# Substitutions in a nanobody against a Trichogramma NADH dehydrogenase subunit

The target is NADH dehydrogenase [ubiquinone] 1 alpha subcomplex subunit 2, from Trichogramma.

Target sequence: MAAIRLGSKIKELRILLCSQSKSSEGARNFIEENYVNLKQAHPNVPILVRECLKIEPRIYVRAEQGKESWLSIGSMSSTDIAQKLQKAASEE

Starting nanobody, numbered sequentially along the chain: QVQLQESGGGLVQAGGSLRLSCAASGSISSDDRMTWYRQAPGKQREWVATMSLGGSIWYASSVEGRFTLSRDNAKNTVYLQMNSLKPEDTAVYYCNLQKPEDTYWGQGTQVTVSS

Predicted structure:
């Protein structure tokens, strides 16, 4: 799988998920498979993971000038999550 | 409060096409996400496609190139055009609206693709 590359204007990722639900299984796998590589490639970008009961998982993407958007990632495979993030975060 | 109503499911032969509709009653904003999921008997729910109502669209790799999302803002309706259908596409298709703090589901529409 190709490494995820964040655009230079991306300042923070926040990943919200449930530790137990089936709808977050892909998100848990995504973190296990990609967190270290993301931190190594982007050491100055905080990547915050928060576990919440019964949450439908999502990724908040914060960019320059306080601009924030979010990605729905429920019931997605780790690979599809990576592709969704790559497409969304390549914009500057 | 938002209510979602799917329509357009049915029986179709492999290679055929169907267009599903998801009509929303109530307020829809650019921060909302409209997602189609599907679930075949005995299997886990599978993500199919998402549209952010600000314009971005994503597809699952299993349907990319065959399925197309579109929207009619005047009718508060999202469409899933399904082409080149395969028996593996047989499932109940669910429309989902995800807001920052709430999630809404439709009741589902059956799609059956015969070989």
């Amino acid at each position: 799988m190709a490494a995820i590359r964040l655009g230079s204007k991306i300042k923070e990722l926040r990943i919200l998920l449930c530790s137990q639900s089936k709808s977050s299984e892909g998100a848990r796998n995504f973190i296990e498979e990609n967190y270290v590589n993301l931190k190594q490639a982007h050491p100055n970008v905080p990547i915050l993971v928060r576990e919440c009961l019964k949450i439908e998982p999502r990724i908040y993407v914060r960019a320059e000038q306080g601009k924030e958007s979010w990605l729905s990632i429920g019931s997605m495979s780790s690979t599809d999550i990576a592709q969704k993030l790559q497409k969304a975060a390549s914009e500057e | 409060q938002v209510q979602l109503q799917e329509s357009g499911g049915g029986l179709v032969q492999a290679g055929g096409s169907l267009r599903l509709s998801c009509a929303a009653s109530g307020s829809i904003s650019s921060d909302d996400r409209m997602t189609w999921y599907r679930q075949a008997p005995g299997k886990q729910r599978e993500w199919v496609a998402t549209m952010s109502l600000g314009g971005s669209i994503w597809y699952a790799s299993s349907v990319e190139g065959r399925f197309t999302l579109s929207r009619d803002n005047a009718k508060n309706t999202v469409y899933l055009q399904m082409n080149s259908l395969k028996p593996e596409d047989t499932a109940v298709y669910y429309c989902n609206l995800q807001k920052p703090e709430d999630t809404y589901w439709g009741q589902g529409t059956q799609v059956t693709v015969s070989s």

All structures and effects on binding here are computed estimates, and none has been tested experimentally.

1. How would D31N change the binder's engagement with the target? It is predicted to weaken it. In the starting design, Asp31 in CDR1 hydrogen bonds through its backbone to the target's Trp70. With asparagine there, the binder no longer docks convincingly. The swap removes a negative charge but keeps the backbone and roughly the same shape, so the old contact does not explain the result. The starting design remains the working design.

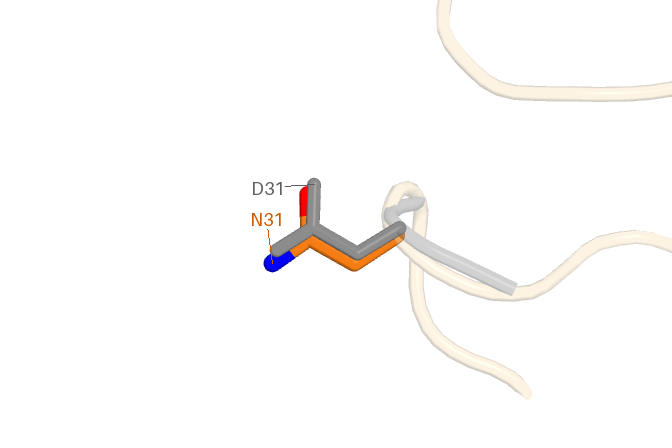
D31N laid onto the earlier design's pose, with the old side chain gray, the new one orange and no target residue (blue in these close-ups) near enough to draw. Throughout, dashed lines are the polar contacts of just the one model drawn; some don't hold up in repeat predictions, and the text doesn't count them.

2. Does R33E+K99R improve binding to the target? Yes, by prediction. Arg33 in CDR1 lay against the target's Trp70 and Ser72 and hydrogen bonded to the Trp70 backbone. Glu33 still touches Trp70, hydrogen bonds to Ser72 and forms a salt bridge with the target's Lys84. In CDR3, Arg99 keeps the backbone hydrogen bond that Lys99 made to the target's Arg58. Elsewhere, the binder's Gln98 gains a hydrogen bond to that arginine, while its Asp31 and Tyr37 lose theirs to the target. An acid plausibly suits the neighborhood of Lys84 better than a base, though neither substitution is tested alone. Both enter the working design.

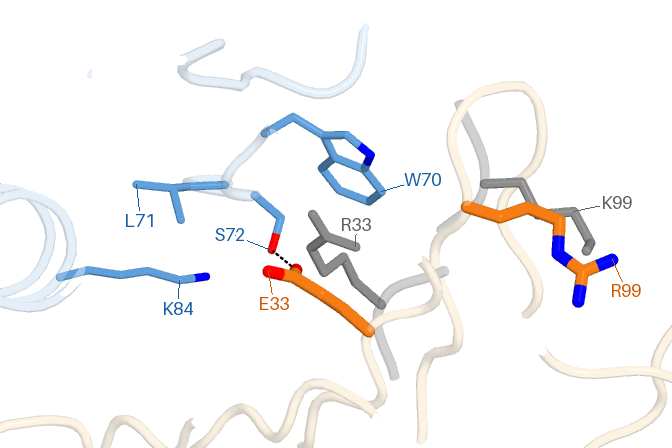
R33E+K99R, with the target's Trp70, Leu71, Ser72 and Lys84.

3. Should I expect D102W to leave binding intact, or change it? Expect a change, much for the worse. Asp102 in CDR3 only grazes the target's Arg58, and tryptophan does no more. The contacts leave so large a drop unexplained, although losing a negative charge near an arginine or adding bulk to the loop could contribute. Asp102 stays.

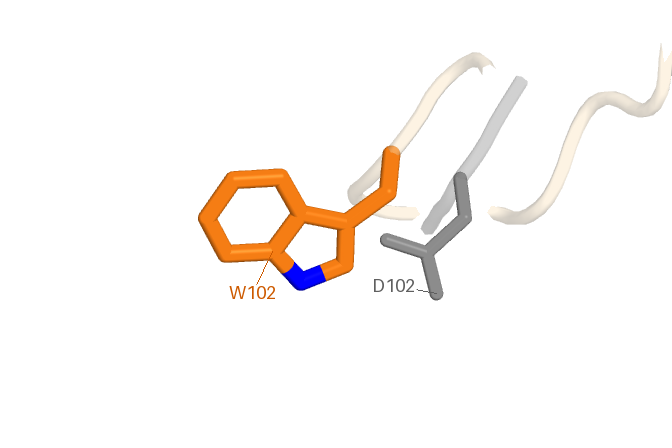
D102W, with no target residue close enough to draw.

4. What would E33L+Q98F do to engagement? It is predicted to weaken it sharply. Glu33 in CDR1 bonds to the target's Ser72 and Lys84, Gln98 in CDR3 bonds to the target's Arg58, and both rest against Trp70. Leucine and phenylalanine cannot supply those polar interactions, and no reliable binding arrangement emerges. This trial cannot divide the blame between them, and both are dropped.

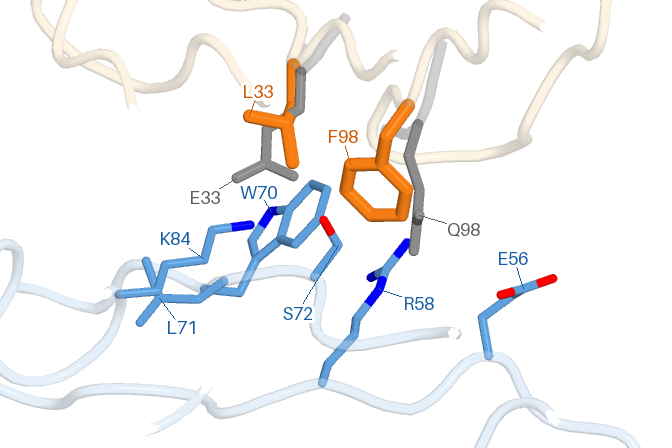
E33L+Q98F laid onto the earlier design's pose, with target residues including Arg58, Trp70, Ser72 and Lys84.

5. Does T103I improve binding? The prediction is yes. Thr103 in CDR3 had no consistent contact with the target, whereas Ile103 leans against Glu56 in a target loop. The binder's Trp58 also regains a contact with the target's Leu71 that it lost in trial 2. Glutamate has a short hydrocarbon stretch before its charged tip, which may give isoleucine a surface to rest on. Ile103 joins the working design.

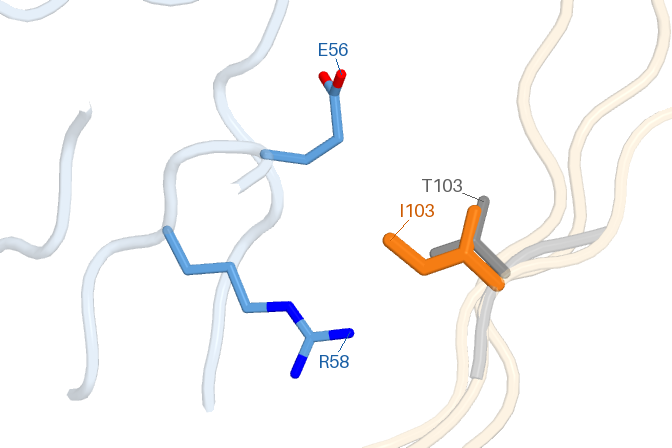
T103I, with the target's Glu56 and Arg58.

6. Should I expect D31K to preserve binding, or alter it? Expect it to stay about the same. By now Asp31 in CDR1 only brushes the target's Trp70, and lysine does likewise, though the binder's Trp58 slips off the target's Leu71. Tolerance of a reversed charge suggests that this design does not depend on an acid at position 31. With no clear gain, lysine is not kept.

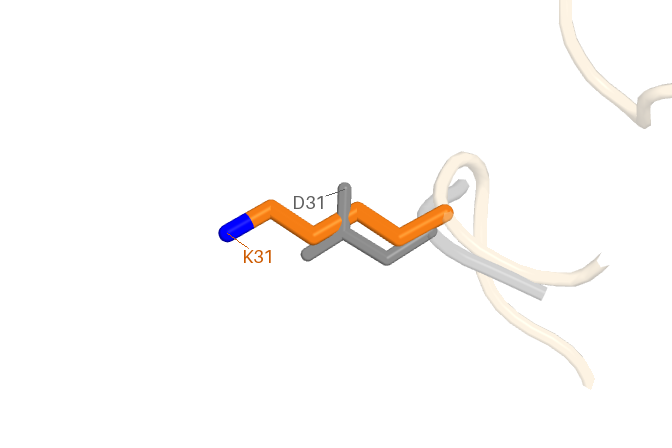
D31K, with no target residue within drawing range.

7. How would I57W affect engagement? Predicted engagement is essentially unchanged. Ile57 in CDR2 hydrogen bonds through its backbone to Lys87 on a target helix, and Trp57 does the same. The large ring finds no new partner, which suggests that the main chain does the work here. The working design keeps isoleucine.

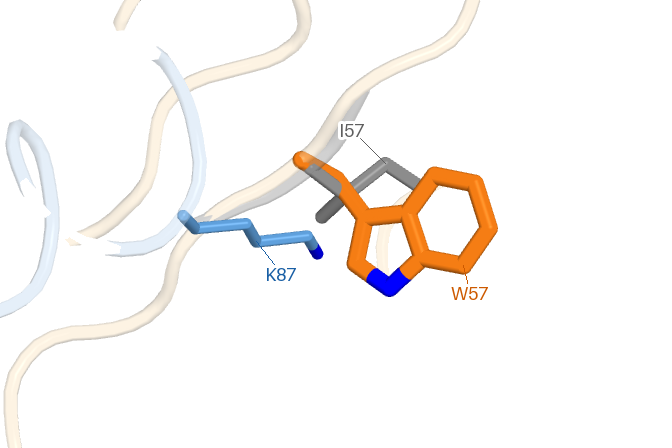
I57W, with the target's Lys87.

8. Does P100M improve binding? No, it makes predicted binding worse. Met100 in CDR3 retains proline's backbone hydrogen bond to the target's Arg58, and the changes appear in CDR2 instead. The binder's Leu53 gains contact with the target's Trp70, but its Ile57 loses the bond to Lys87, and its Trp58 loses both the Leu71 contact and a hydrogen bond to the Lys84 backbone. The long side chain may shift how the whole binder sits. Pro100 stays.

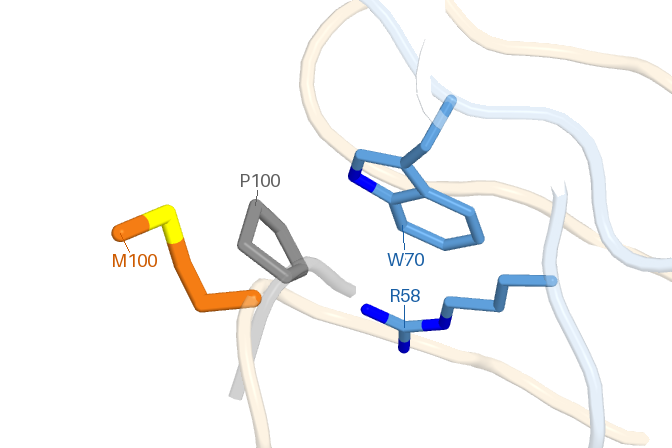
P100M, with the target's Arg58 and Trp70.

9. Should I expect Q98E to leave binding intact, or change it? The model points to a change for the worse. Gln98 in CDR3 hydrogen bonds to the target's Arg58 and lies against Trp70. Glu98 keeps the Trp70 contact, forms a salt bridge with Arg58 and adds a hydrogen bond to the target's Ser72, while the binder's Glu33 loses its own bond to that serine. Two acids crowding one site may cost more than the salt bridge repays. Glutamine is retained.

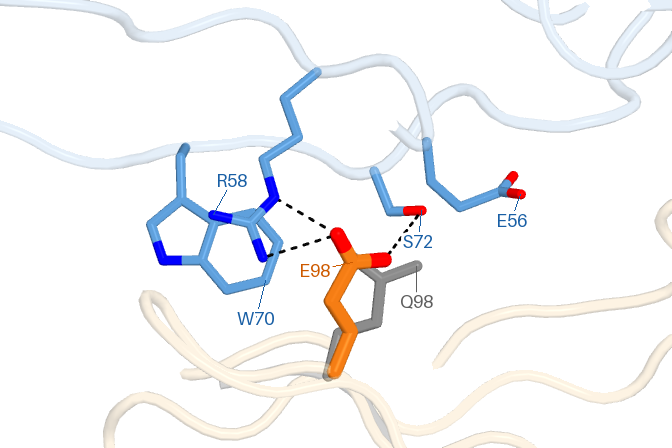
Q98E, with target residues including Arg58, Trp70 and Ser72.

10. How would Q98Y change engagement? It is predicted to weaken it greatly. Glutamine fits between the target's Arg58 and Trp70, but with tyrosine in this CDR3 position the complex cannot be modeled with confidence. Tyrosine can hydrogen bond, yet its rigid ring puts the polar group farther out and may not fit the space. The substitution is discarded.

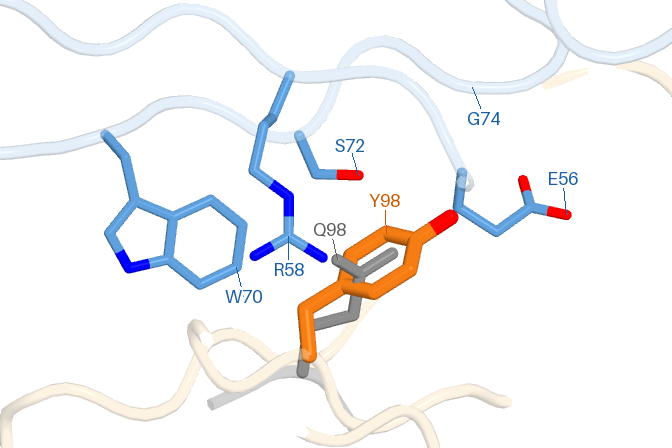
Q98Y, with target residues including Arg58, Trp70 and Ser72.

11. Does T50A+I57P improve binding? No, predicted binding gets worse. Both positions are in CDR2, where Thr50 skimmed the target's Lys84 and the Ile57 backbone bonded to Lys87. Neither replacement keeps a lasting contact. The binder's Trp58 also loses its Leu71 contact and its bond to the Lys84 backbone, and Glu33 comes away from the target's Trp70. Proline restricts the main chain and could disturb this stretch, but alanine's share is unknown. Neither is carried forward.

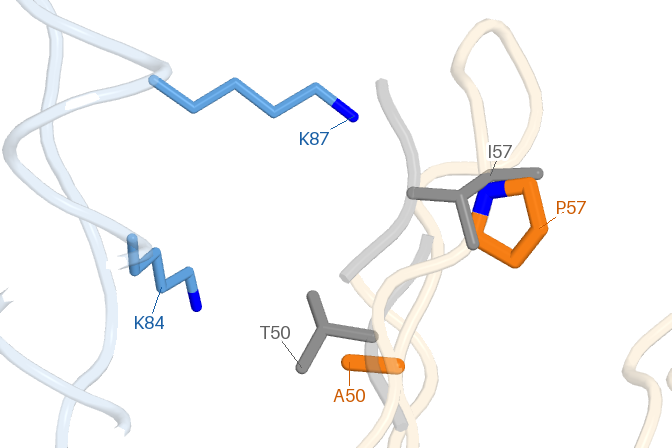
T50A+I57P, with the target's Lys84 and Lys87.

12. Should I expect Q98R to preserve binding, or alter it? Expect it to become far worse. Gln98's hydrogen bond to the target's Arg58 and its contact with Trp70 give way to a model with no dependable docking. The new arginine would put a long, positive side chain beside another. Together with the glutamate and tyrosine results, this suggests that the CDR3 site prefers a neutral polar group of modest size. Gln98 stays.

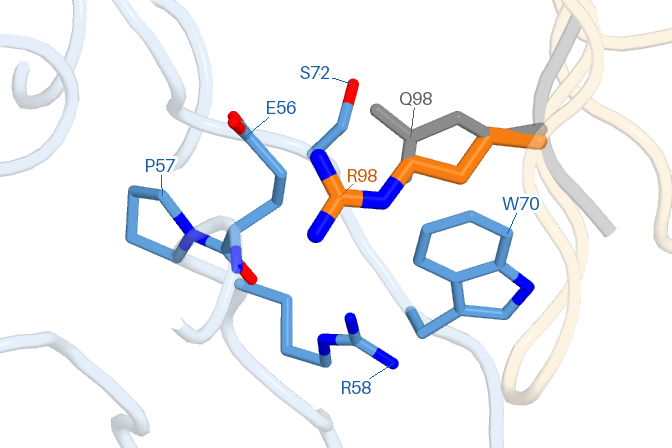
Q98R, with target residues including Glu56, Arg58, Trp70 and Ser72.

13. What would T35Y+W58D do to engagement? It weakens it in the model. In CDR1, Tyr35 presses against the target's Ser72, which threonine hardly reached. In CDR2, Trp58 covered the target's Leu71, Lys84 and Lys87 and bonded to the Lys84 backbone, whereas Asp58 offers only a salt bridge to Lys87. New hydrogen bonds appear from the binder's Gln44, Ser56 and Gln98, but its Glu33 loses its bonds to Ser72 and Lys84. Either the lost aromatic surface or crowding by tyrosine could be responsible. Both are dropped.

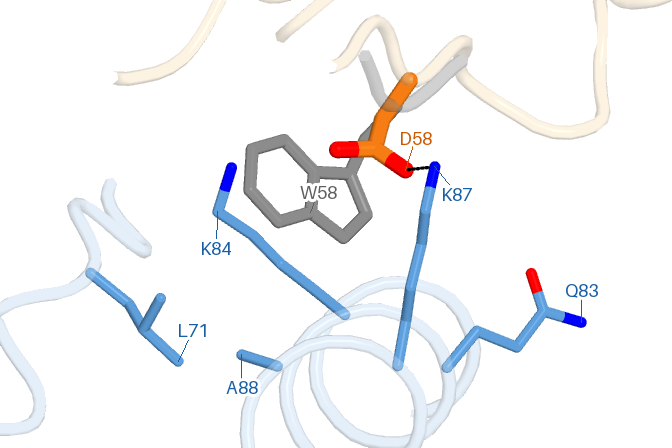
W58D, with the target's Leu71, Gln83, Lys84, Lys87 and Ala88.

14. Does S56L improve binding? Yes, according to the prediction. The binder's Ser56 in CDR2 made no persistent contact, while leucine reaches Ala88 on the target helix. Alanine offers a small nonpolar patch, and covering it with a longer hydrophobic side chain is a plausible source of the gain. Leu56 enters the working design.

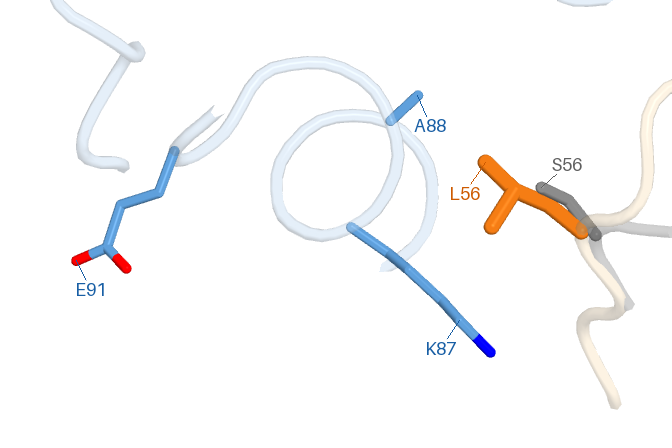
S56L, with the target's Lys87, Ala88 and Glu91.

15. Should I expect D31F to leave binding intact, or change it? Expect a change for the better. Asp31 in CDR1 was only just touching the target's Trp70, and Phe31 has no regular target contact at all. Its neighbor Asp32, however, now lies against Trp70 and hydrogen bonds to it, while the binder's Leu56 loses contact with Ala88. The benefit seems indirect, perhaps through a repositioned CDR1. Phe31 is carried forward.

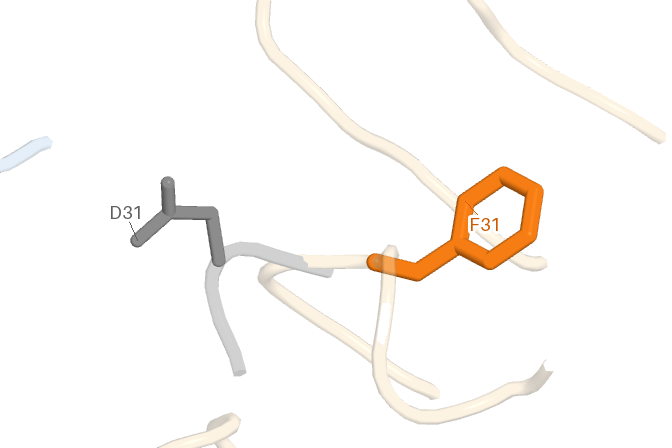
D31F, with the old binder laid onto the new pose and no target residue close enough to draw.

16. How would E33L change engagement? It is predicted to weaken it severely. Glu33 in CDR1 now lies along the target's Trp70, Leu71 and Ser72, hydrogen bonds to both the side chain and backbone of Ser72, and pairs with Lys84. With leucine, the model finds no trustworthy placement for the binder. Unlike trial 4, this isolates the substitution, and it suggests that hydrophobic contact cannot replace the acid's polar bonds. Glu33 stays.

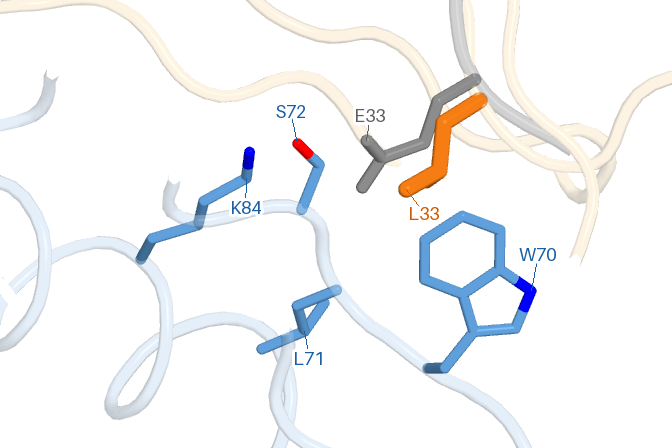
E33L, with the target's Trp70, Leu71, Ser72 and Lys84.

17. Does P100D improve binding? No, it is predicted to be roughly neutral. Asp100 in CDR3 keeps the backbone hydrogen bond to the target's Arg58 but gives up the contact proline now makes with Trp70. The binder's Asp32 and Arg99 also lose their hydrogen bonds to Trp70 and Arg58, respectively. The contacts do not show why these losses cost so little. Proline is apparently not essential, despite the methionine result, but the working design keeps it.

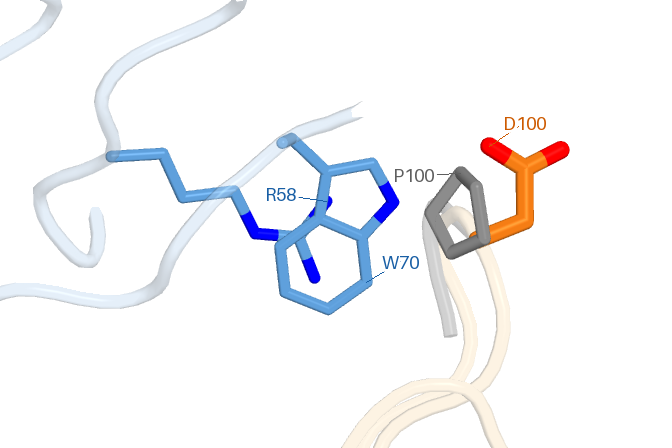
P100D, with the target's Arg58 and Trp70.

The best design overall is the one from trial 15, carrying D31F+R33E+S56L+K99R+T103I. It is predicted to bind far better than the starting nanobody, and its interface is modeled with confidence.

Final sequence: QVQLQESGGGLVQAGGSLRLSCAASGSISSFDEMTWYRQAPGKQREWVATMSLGGLIWYASSVEGRFTLSRDNAKNTVYLQMNSLKPEDTAVYYCNLQRPEDIYWGQGTQVTVSS

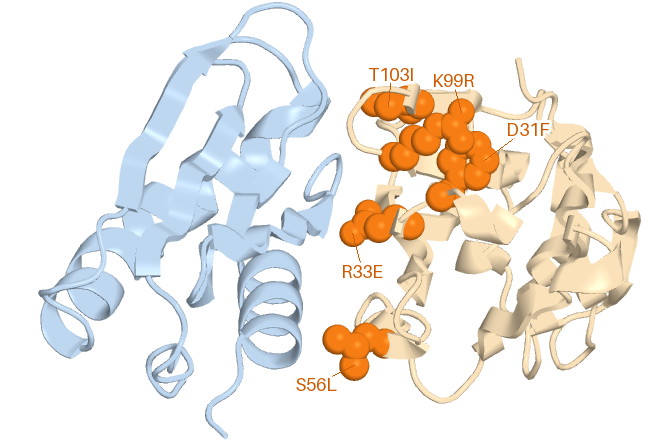
The whole final complex, with the target pale blue, the binder pale orange and side chains that differ from the start as orange spheres.

So what does this target want from a binder? The predictions favor precise polar contacts around its strand residues Arg58, Trp70 and Ser72. Binder position 33 does best with glutamate, which links Ser72 to the helical Lys84, and position 98 with glutamine, which bonds to Arg58 and rests on Trp70. The binder's Asp32 adds a bond to Trp70.

Along the target helix, the models support keeping a broad aromatic at binder position 58, covering Leu71, Lys84, Lys87 and Ala88, although that tryptophan is never replaced alone. Binder positions 57, 99 and 100 hydrogen bond through their backbones and allow some side-chain variation. The framework contributes too, through residues not varied here: Tyr37, Arg45 and Trp47 meet the target's Ser75, Arg45 pairs with the target's Glu56, and Gln44 touches its Lys22.

At the margins, the predictions favor hydrophobic residues at binder positions 31, 56 and 103, though only Ile103 holds a steady target contact in the final model. They argue against leucine at 33, charged or aromatic residues at 98, methionine at 100 and tryptophan at 102, and, less certainly, proline at 57. They also give little reason to chase a new salt bridge if it displaces the bonds that Glu33 already makes.